Q: The target is a MYM-type domain-containing protein from Acidobacteriota.

Target sequence: MDAGPSNLANPFYRCAGPNCGVQKGSTDRWWLMWTSFGEYNRPLLYLCAWDEEIAQKEGTLHLCGERCAQRLQSQFMGNVRESQFKRTGA

Starting nanobody, numbered sequentially along its chain: EVQLVESGGGVVQPGRSLRLSCAASGFILLRYFMHWVRQAPGKGLEWIGNIYSFFNPYYNPSLKSLVTISRDDSTNTLYLQMNSLRAEDTAIYYCARGLNPDGNFKYWGKGTLVTVSS

Folding the sequences together gives this model.
Amino acid sequence: MDAGPSNLANPFYRCAGPNCGVQKGSTDRWWLMWTSFGEYNRPLLYLCAWDEEIAQKEGTLHLCGERCAQRLQSQFMGNVRESQFKRTGA
Amino acid sequence: EVQLVESGGGVVQPGRSLRLSCAASGFILLRYFMHWVRQAPGKGLEWIGNIYSFFNPYYNPSLKSLVTISRDDSTNTLYLQMNSLRAEDTAIYYCARGLNPDGNFKYWGKGTLVTVSS
Repeated sequence: MDAGPSNLANPFYRCAGPNCGVQKGSTDRWWLMWTSFGEYNRPLLYLCAWDEEIAQKEGTLHLCGERCAQRLQSQFMGNVRESQFKRTGA
Repeated sequence: EVQLVESGGGVVQPGRSLRLSCAASGFILLRYFMHWVRQAPGKGLEWIGNIYSFFNPYYNPSLKSLVTISRDDSTNTLYLQMNSLRAEDTAIYYCARGLNPDGNFKYWGKGTLVTVSS
């Protein structure tokens, strides 16, 4: 569905891909994505294979597959470019 | 220390628009999932949407055409733009961070009351 709040008695993960929202099954092989900042406040995008400890950290996106990850990567790249334009005084 | 302060609520006529603000201190908004939620009198919490990092905002499908979430990183302020307000939009509006696995948010503001009334 989306990255909105859910009532989690146990961890249920939903895909953060645009217009997706499928729920993760216990044996599904999913992906994790998050952002961070490097030197000079540069935005960084991380992608890795599923790990339960990482999945539970604040700021982690849960993704059911490659296509959803590619869609989010495209959003990130486009929006970062717009932010860098504004930061340089345009 | 993490603090969230909502403002911009008040009495507004049906059909009008209103923009709510959430001033954040103690952290950089851009680095966290930030949510808007509301609670109408006698009702449970309703999730409005969120924004995170450099990704597009996500919205509750029932509200998607009526709301816009944005963020001004230079002032560390989160916004909720609401259009075509109706009586059922009367609620206390909260900004929130840190969705726990149990479905509760770790940090909440005190809320700002919006009353839609003629």

A: All structures and binding effects here are computed predictions, not laboratory measurements.

Q: Does binding get worse or better with L99K in the binder's CDR3?

A: Most likely neither, so the starting design remains the baseline. L99 has no steady target contact. In a shifted pose, K99 packs against target E58 and hydrogen-bonds to the backbone of target Q56 and G59, while binder Y58 reaches target A16 and G17. These added contacts bring no clear predicted gain.

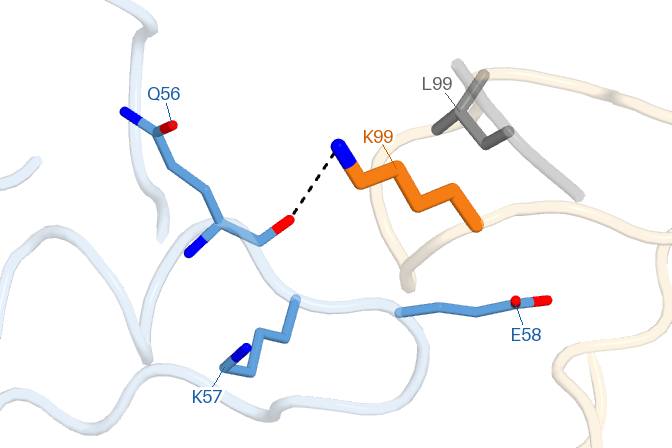
L99K near target Q56, K57 and E58, with the old binder laid onto the new pose, the old side chain gray, the new one orange and target residues blue. Throughout, dashed lines are the polar contacts of just the one model drawn; only those that persist from model to model count as bonds in the text.

Q: Should I expect Y32L in CDR1 to boost binding?

A: No, expect no real change, and the baseline stays. The pose moves, but leucine rests against target E58 as tyrosine does, suggesting that this contact does not need an aromatic ring.

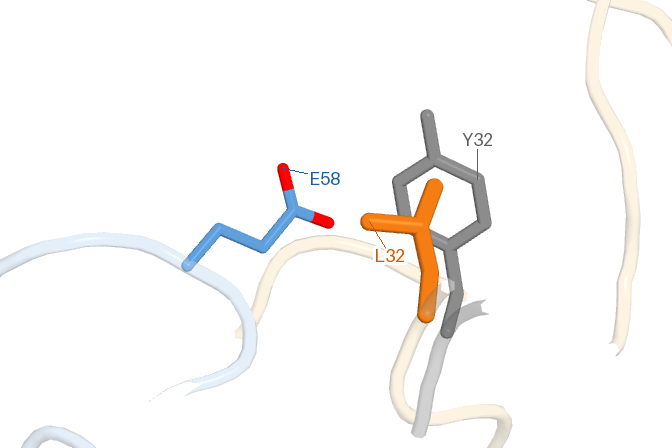
Y32L beside target E58.

Q: Is R31W in CDR1, with R97Y in CDR3, a favorable change?

A: No, it is predicted to be unfavorable, and neither mutation is kept. W31 still lies against target F37 but lacks arginine's hydrogen bond to target N41. Y97 gives up the salt bridge to target E58, which an uncharged side chain cannot form. As the pose shifts, binder Y32 and Y52 also lose target E58 and G59, respectively. The missing charge pair is a plausible cause, though it is not isolated.

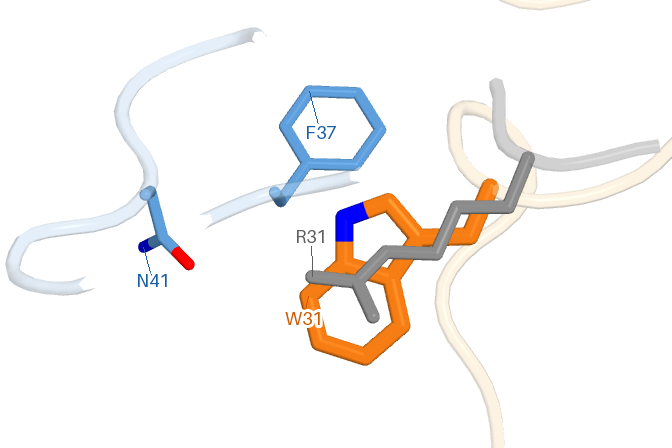
R31W with target F37 and N41.

Q: Would the binder bind better or worse after F54M, F55I and Y58N in CDR2, plus G103N in CDR3?

A: Worse, by prediction, so the baseline holds. Binder F55 spans a largely hydrophobic patch of target M33, T35, L45, L61, L72 and F76. In the altered pose, I55 reaches only the helical L72 and F76. M54 loses target F37, and neither new asparagine finds a steady partner. The aromatic rings probably bridge the target's strands and helix better than their replacements do.

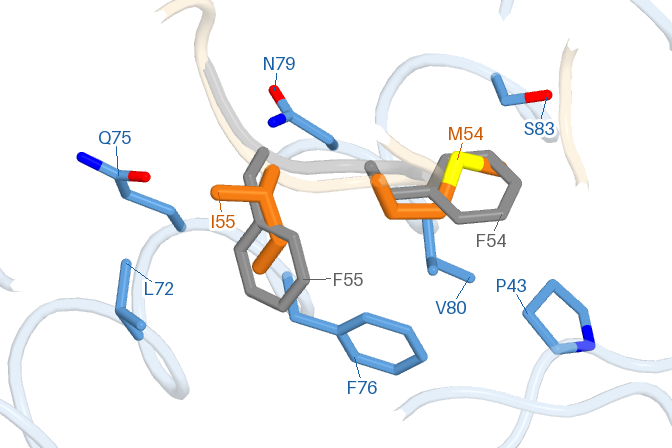
F54M and F55I among target P43, L72, F76, N79 and V80.

Q: Does binding get worse or better with R31N, S53A, N56D and L99I?

A: Worse is the prediction, and the candidate is dropped. N31 loses the bond to target N41 and only grazes target F37. In CDR2, A53 lacks the hydroxyl that bonds to target T35, while D56 still engages target Q75 and N79. The pose shifts, bringing binder I99 and K106 to target E58, but the losses apparently outweigh these gains.

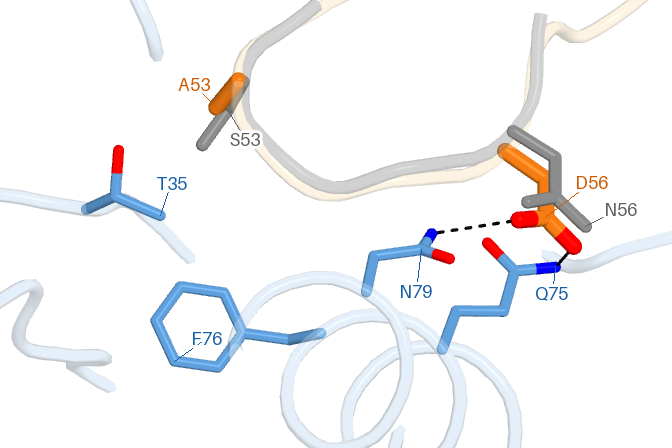
N56D and S53A with target T35, Q75, F76 and N79.

Q: Should I expect a boost from F54Y, L99K, D102E and K106L?

A: Yes, a boost is predicted, and this becomes the baseline. Y54 preserves phenylalanine's contacts with target F37, P43, F76, N79 and V80. In CDR3, D102 only brushes the target, whereas the longer E102 hydrogen-bonds to target H62 and the R14 backbone. L106 gains packing against target E58, and K99 lies along the target's Q56 to G59 stretch. Broader CDR3 engagement may explain the gain, although L99K alone makes little difference.

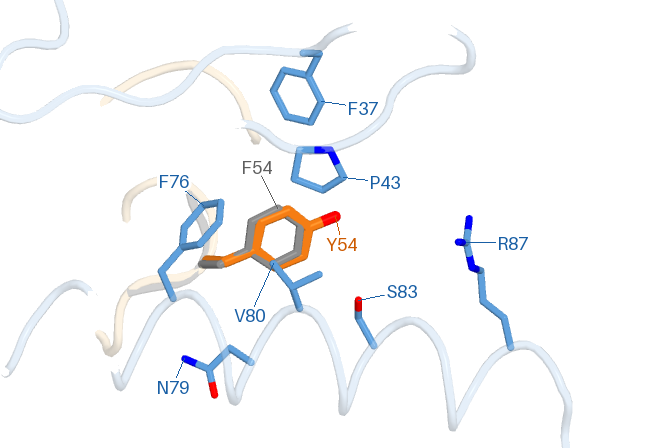
F54Y among target F37, P43, F76, N79 and V80.

Q: Is F33M in CDR1, together with Y54R, favorable?

A: No, it is computed to be strongly unfavorable, and the baseline stands. Binder F33 normally covers target G59 and L61, and Y54 sits in mostly hydrophobic surroundings. Putting a charge there may be costly, but the candidate has no reliable pose from which to read new contacts.

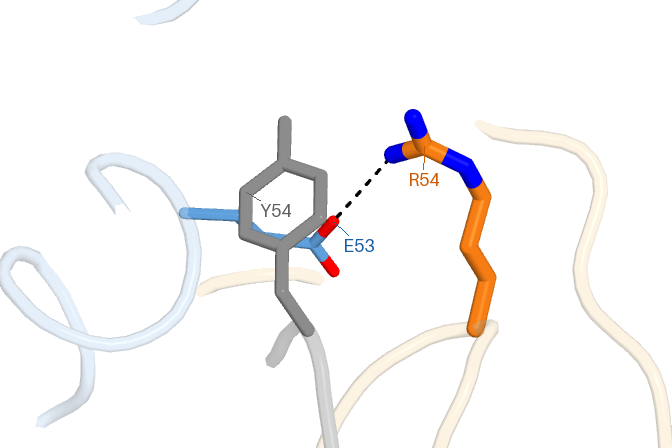
Y54R and target E53, with the old binder laid onto the new pose.

Q: Would it bind better or worse after G98A and F105Y in CDR3?

A: Better, as modelled, and both join the baseline. A98, like glycine, only skims target E58, while the ring at binder position 105 moves from target L8 to P5. Alanine might stiffen the loop, but the contacts do not clearly explain the gain.

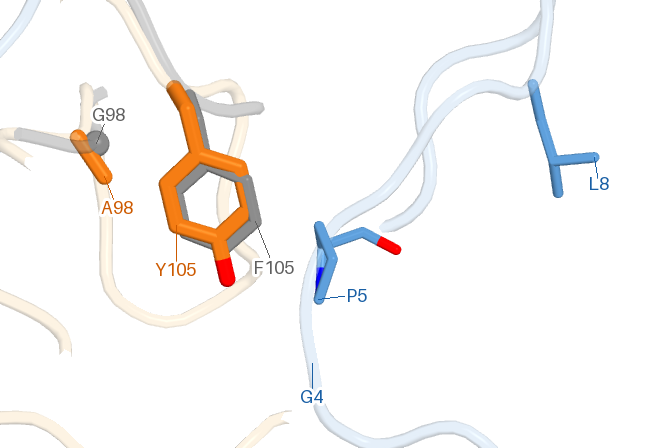
F105Y and G98A with target G4, P5 and L8.

Q: Does binding get worse or better with Y32H and Y58Q?

A: Better, according to the prediction, so both carry forward. H32 replaces tyrosine's packing against target E58 with a hydrogen bond, which plausibly suits a carboxylate. Q58 keeps tyrosine's bond to the backbone of target A16 without its packing, and binder K99 stops packing against target Q56 and K57. Neither mutation can be credited separately.

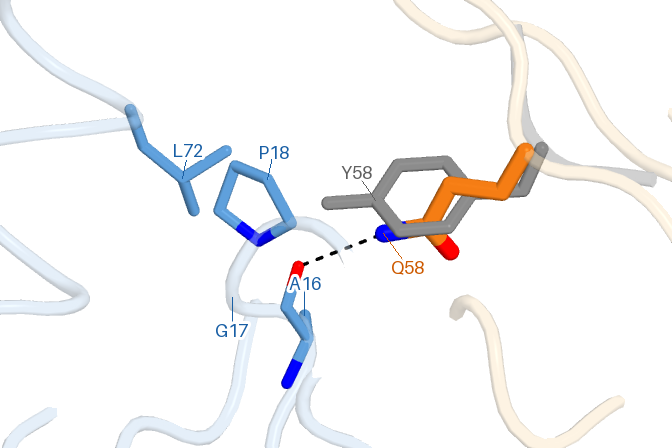
Y58Q near target A16, G17, P18 and L72.

Q: Should I expect R31E, Y52D, F55R and N104P to boost binding?

A: No, expect a steep decline, and none is kept. In the baseline, binder R31 bonds to target N41, Y52 to target T35 and G59, and N104 to the target's N10 backbone, while binder F55 covers the hydrophobic patch. No dependable pose emerges for the candidate, so it is only an inference that charges at 52 and 55 disrupt the interface.

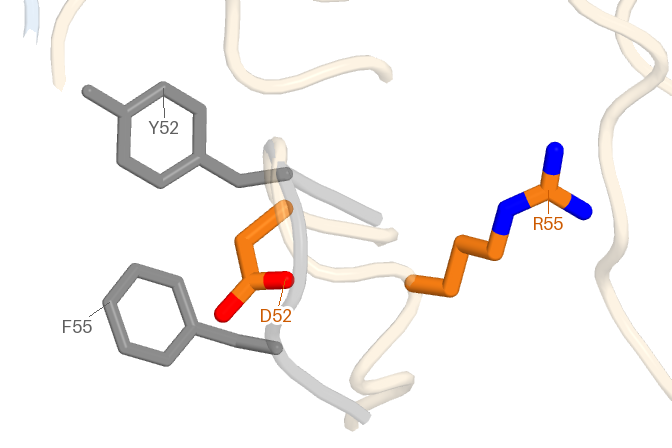
F55R and Y52D, with the old binder laid onto the new pose and no target residues drawn.

Q: Is N56P with Q58Y a favorable change?

A: No, the prediction is very unfavorable, leaving the baseline as it is. Binder N56 bonds to target Q75 through its backbone and to target N79 through its side chain. Proline, with neither a backbone NH nor a polar side chain, retains only packing against Q75. Y58 bonds to target Q75 instead of A16, and binder F55 loses target L45. Since earlier baselines tolerate Y58, proline is the likelier cause.

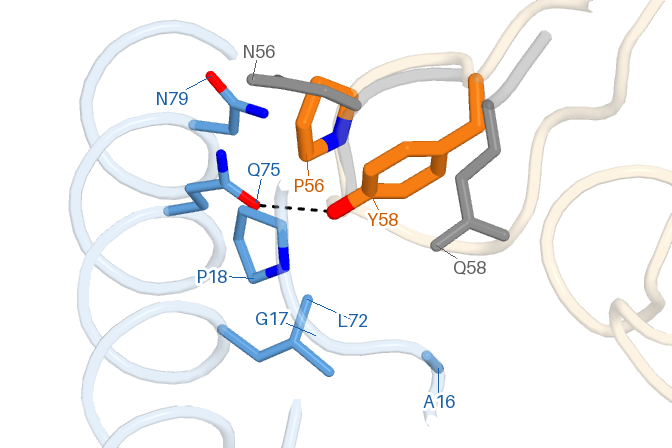
N56P and Q58Y with target A16, L72, Q75 and N79.

Q: Would it bind better or worse after Y54S and N100R?

A: Worse, as computed, so both are set aside. S54 keeps the backbone bond to target N79, but its packing shrinks to target F76 alone. In CDR3, R100 adds target F12 and Y13 to the existing H62 contact, while binder E102 loses its bonds to target R14 and H62. Serine is probably too small to replace the ring, though the CDR3 changes may also matter.

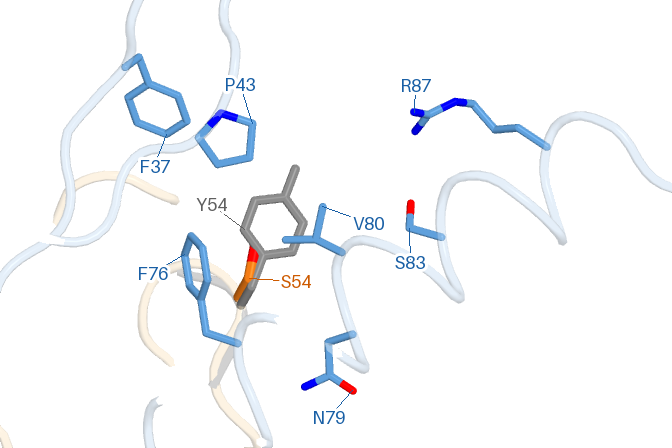
Y54S among target F37, P43, F76, N79, V80 and S83.

Q: Does binding get worse or better with P101A in CDR3?

A: Better is the prediction, and A101 enters the baseline. Proline rests against target L61, whereas alanine merely grazes target A16, so these contacts do not explain the gain. Removing proline's backbone constraint may let neighboring residues settle more comfortably.

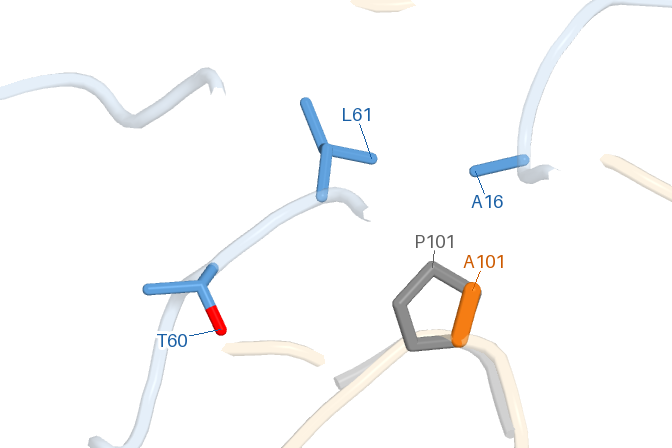
P101A near target A16, T60 and L61.

Q: Should I expect a boost from H32Y, Y52N, Q58Y and L106A?

A: No, expect a large decline, and the baseline is unchanged. These mutations replace the binder's H32 and L106 at target E58, its Q58 at target A16, and its Y52 at target T35, G59 and L61. The candidate cannot be placed with confidence. Earlier baselines carry tyrosine at 32 and 58, so suspicion falls more on the smaller side chains at 52 and 106.

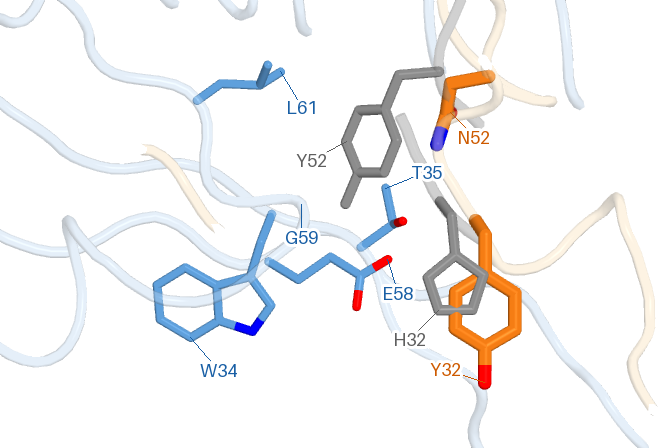
Y52N and H32Y with target T35, E58, G59 and L61.

Q: Is the combination of Q58L, A98I, K99Q and Y105Q favorable?

A: No, it is predicted to be highly unfavorable and is discarded. L58 cannot make glutamine's bond to target A16, and Q99 trades lysine's hold on target Q56 through G59 for a faint touch on E58. Binder positions 98 and 105 have little contact before or after. The pose shifts, and binder Y52, N100 and E102 also lose interactions, suggesting that the disturbance spreads beyond the mutated sites.

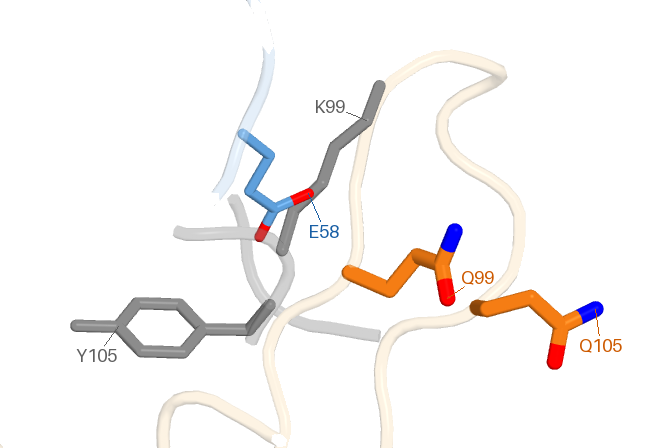
K99Q and Y105Q with target E58, the old binder laid onto the new pose.

Q: Would it bind better or worse after Y52G in CDR2?

A: Worse, as modelled, so Y52 stays. Tyrosine hydrogen-bonds to target T35 and the backbone of T35 and G59, while packing against target G59 and L61. Glycine maintains none of this. As a lone mutation, it supports a real contribution from the tyrosine side chain.

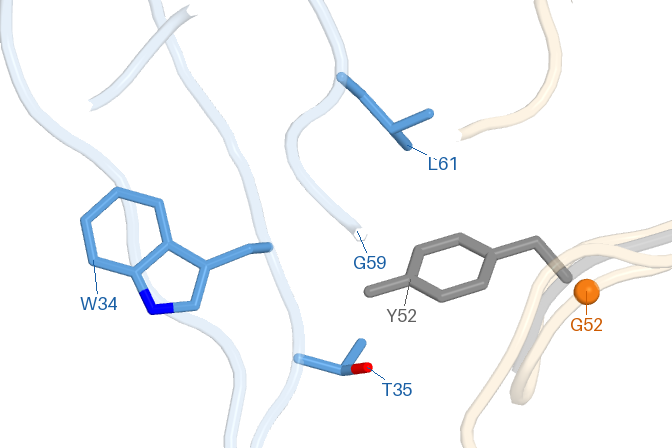
Y52G beside target W34, T35, G59 and L61.

Q: Does binding get worse or better with F33E and Y52F?

A: The prediction is worse, and neither is adopted. F52 preserves packing against target G59 and L61 but, lacking the hydroxyl, loses tyrosine's hydrogen bonds. Binder S53 also loses its bond to target T35. E33 scarcely reaches target L61, where phenylalanine covers G59, T60 and L61. The lost bonds, the lost packing or both could be responsible.

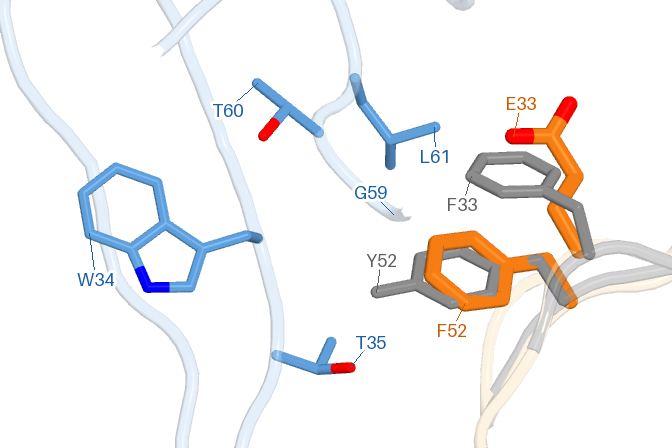
Y52F and F33E with target T35, G59, T60 and L61.

Q: Should I expect R31S to boost binding?

A: No, expect about the same, and the baseline keeps R31. Serine loses the bond to target N41 and most of the packing against target F37, so these contacts seem dispensable. That suggests the accompanying mutations matter more in the R31W and R31N candidates.

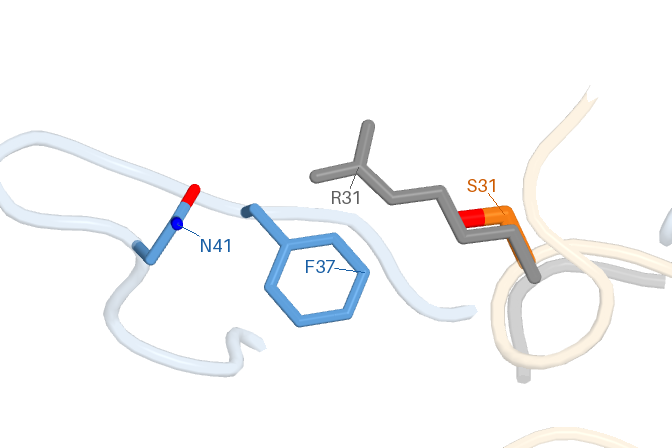
R31S beside target F37 and N41.

Q: Which design is best overall?

A: The baseline reached with P101A, which is predicted to bind far better than the start, with a confidently modelled interface. It carries Y32H, F54Y, Y58Q, G98A, L99K, P101A, D102E, F105Y and K106L.

Its sequence: EVQLVESGGGVVQPGRSLRLSCAASGFILLRHFMHWVRQAPGKGLEWIGNIYSYFNPQYNPSLKSLVTISRDDSTNTLYLQMNSLRAEDTAIYYCARAKNAEGNYLYWGKGTLVTVSS

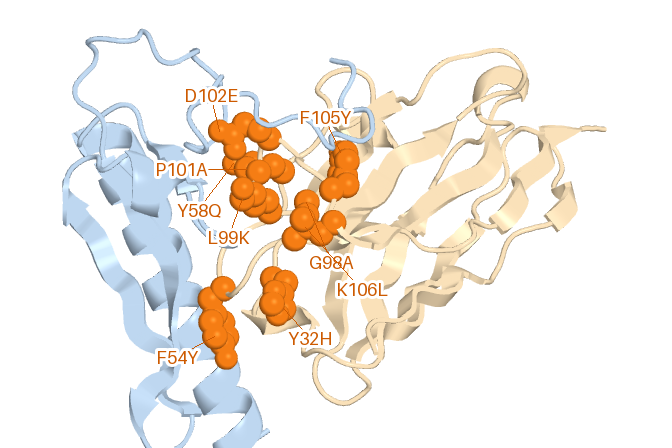
The whole final complex, with the target pale blue, the binder pale orange and side chains that differ from the start as orange spheres.

Q: What does this target want from a binder?

A: The predictions favor an aromatic CDR2, with tyrosine or phenylalanine at 54 and phenylalanine at 55 covering the hydrophobic surface between the target's strands and helix. Binder Y52 supplies both packing and hydrogen bonds, with F33 packing nearby, while binder S53 and N56 offer polar groups to target T35 and N79.

Around target E58, they favor the binder's positive R97, hydrogen-bonding H32 and packing from K99 and L106. Elsewhere in CDR3, they prefer alanine to proline at 101, and the best design has a glutamate at 102 reaching target R14 and H62. Binder position 31 appears more forgiving.

They disfavor charges at binder positions 33, 52, 54 and 55, smaller replacements for those rings, proline at 56 and loss of the R97 salt bridge. Of these preferences, only Y52 and A101 are supported by single mutations; the rest are inferred from combined changes and modelled contacts.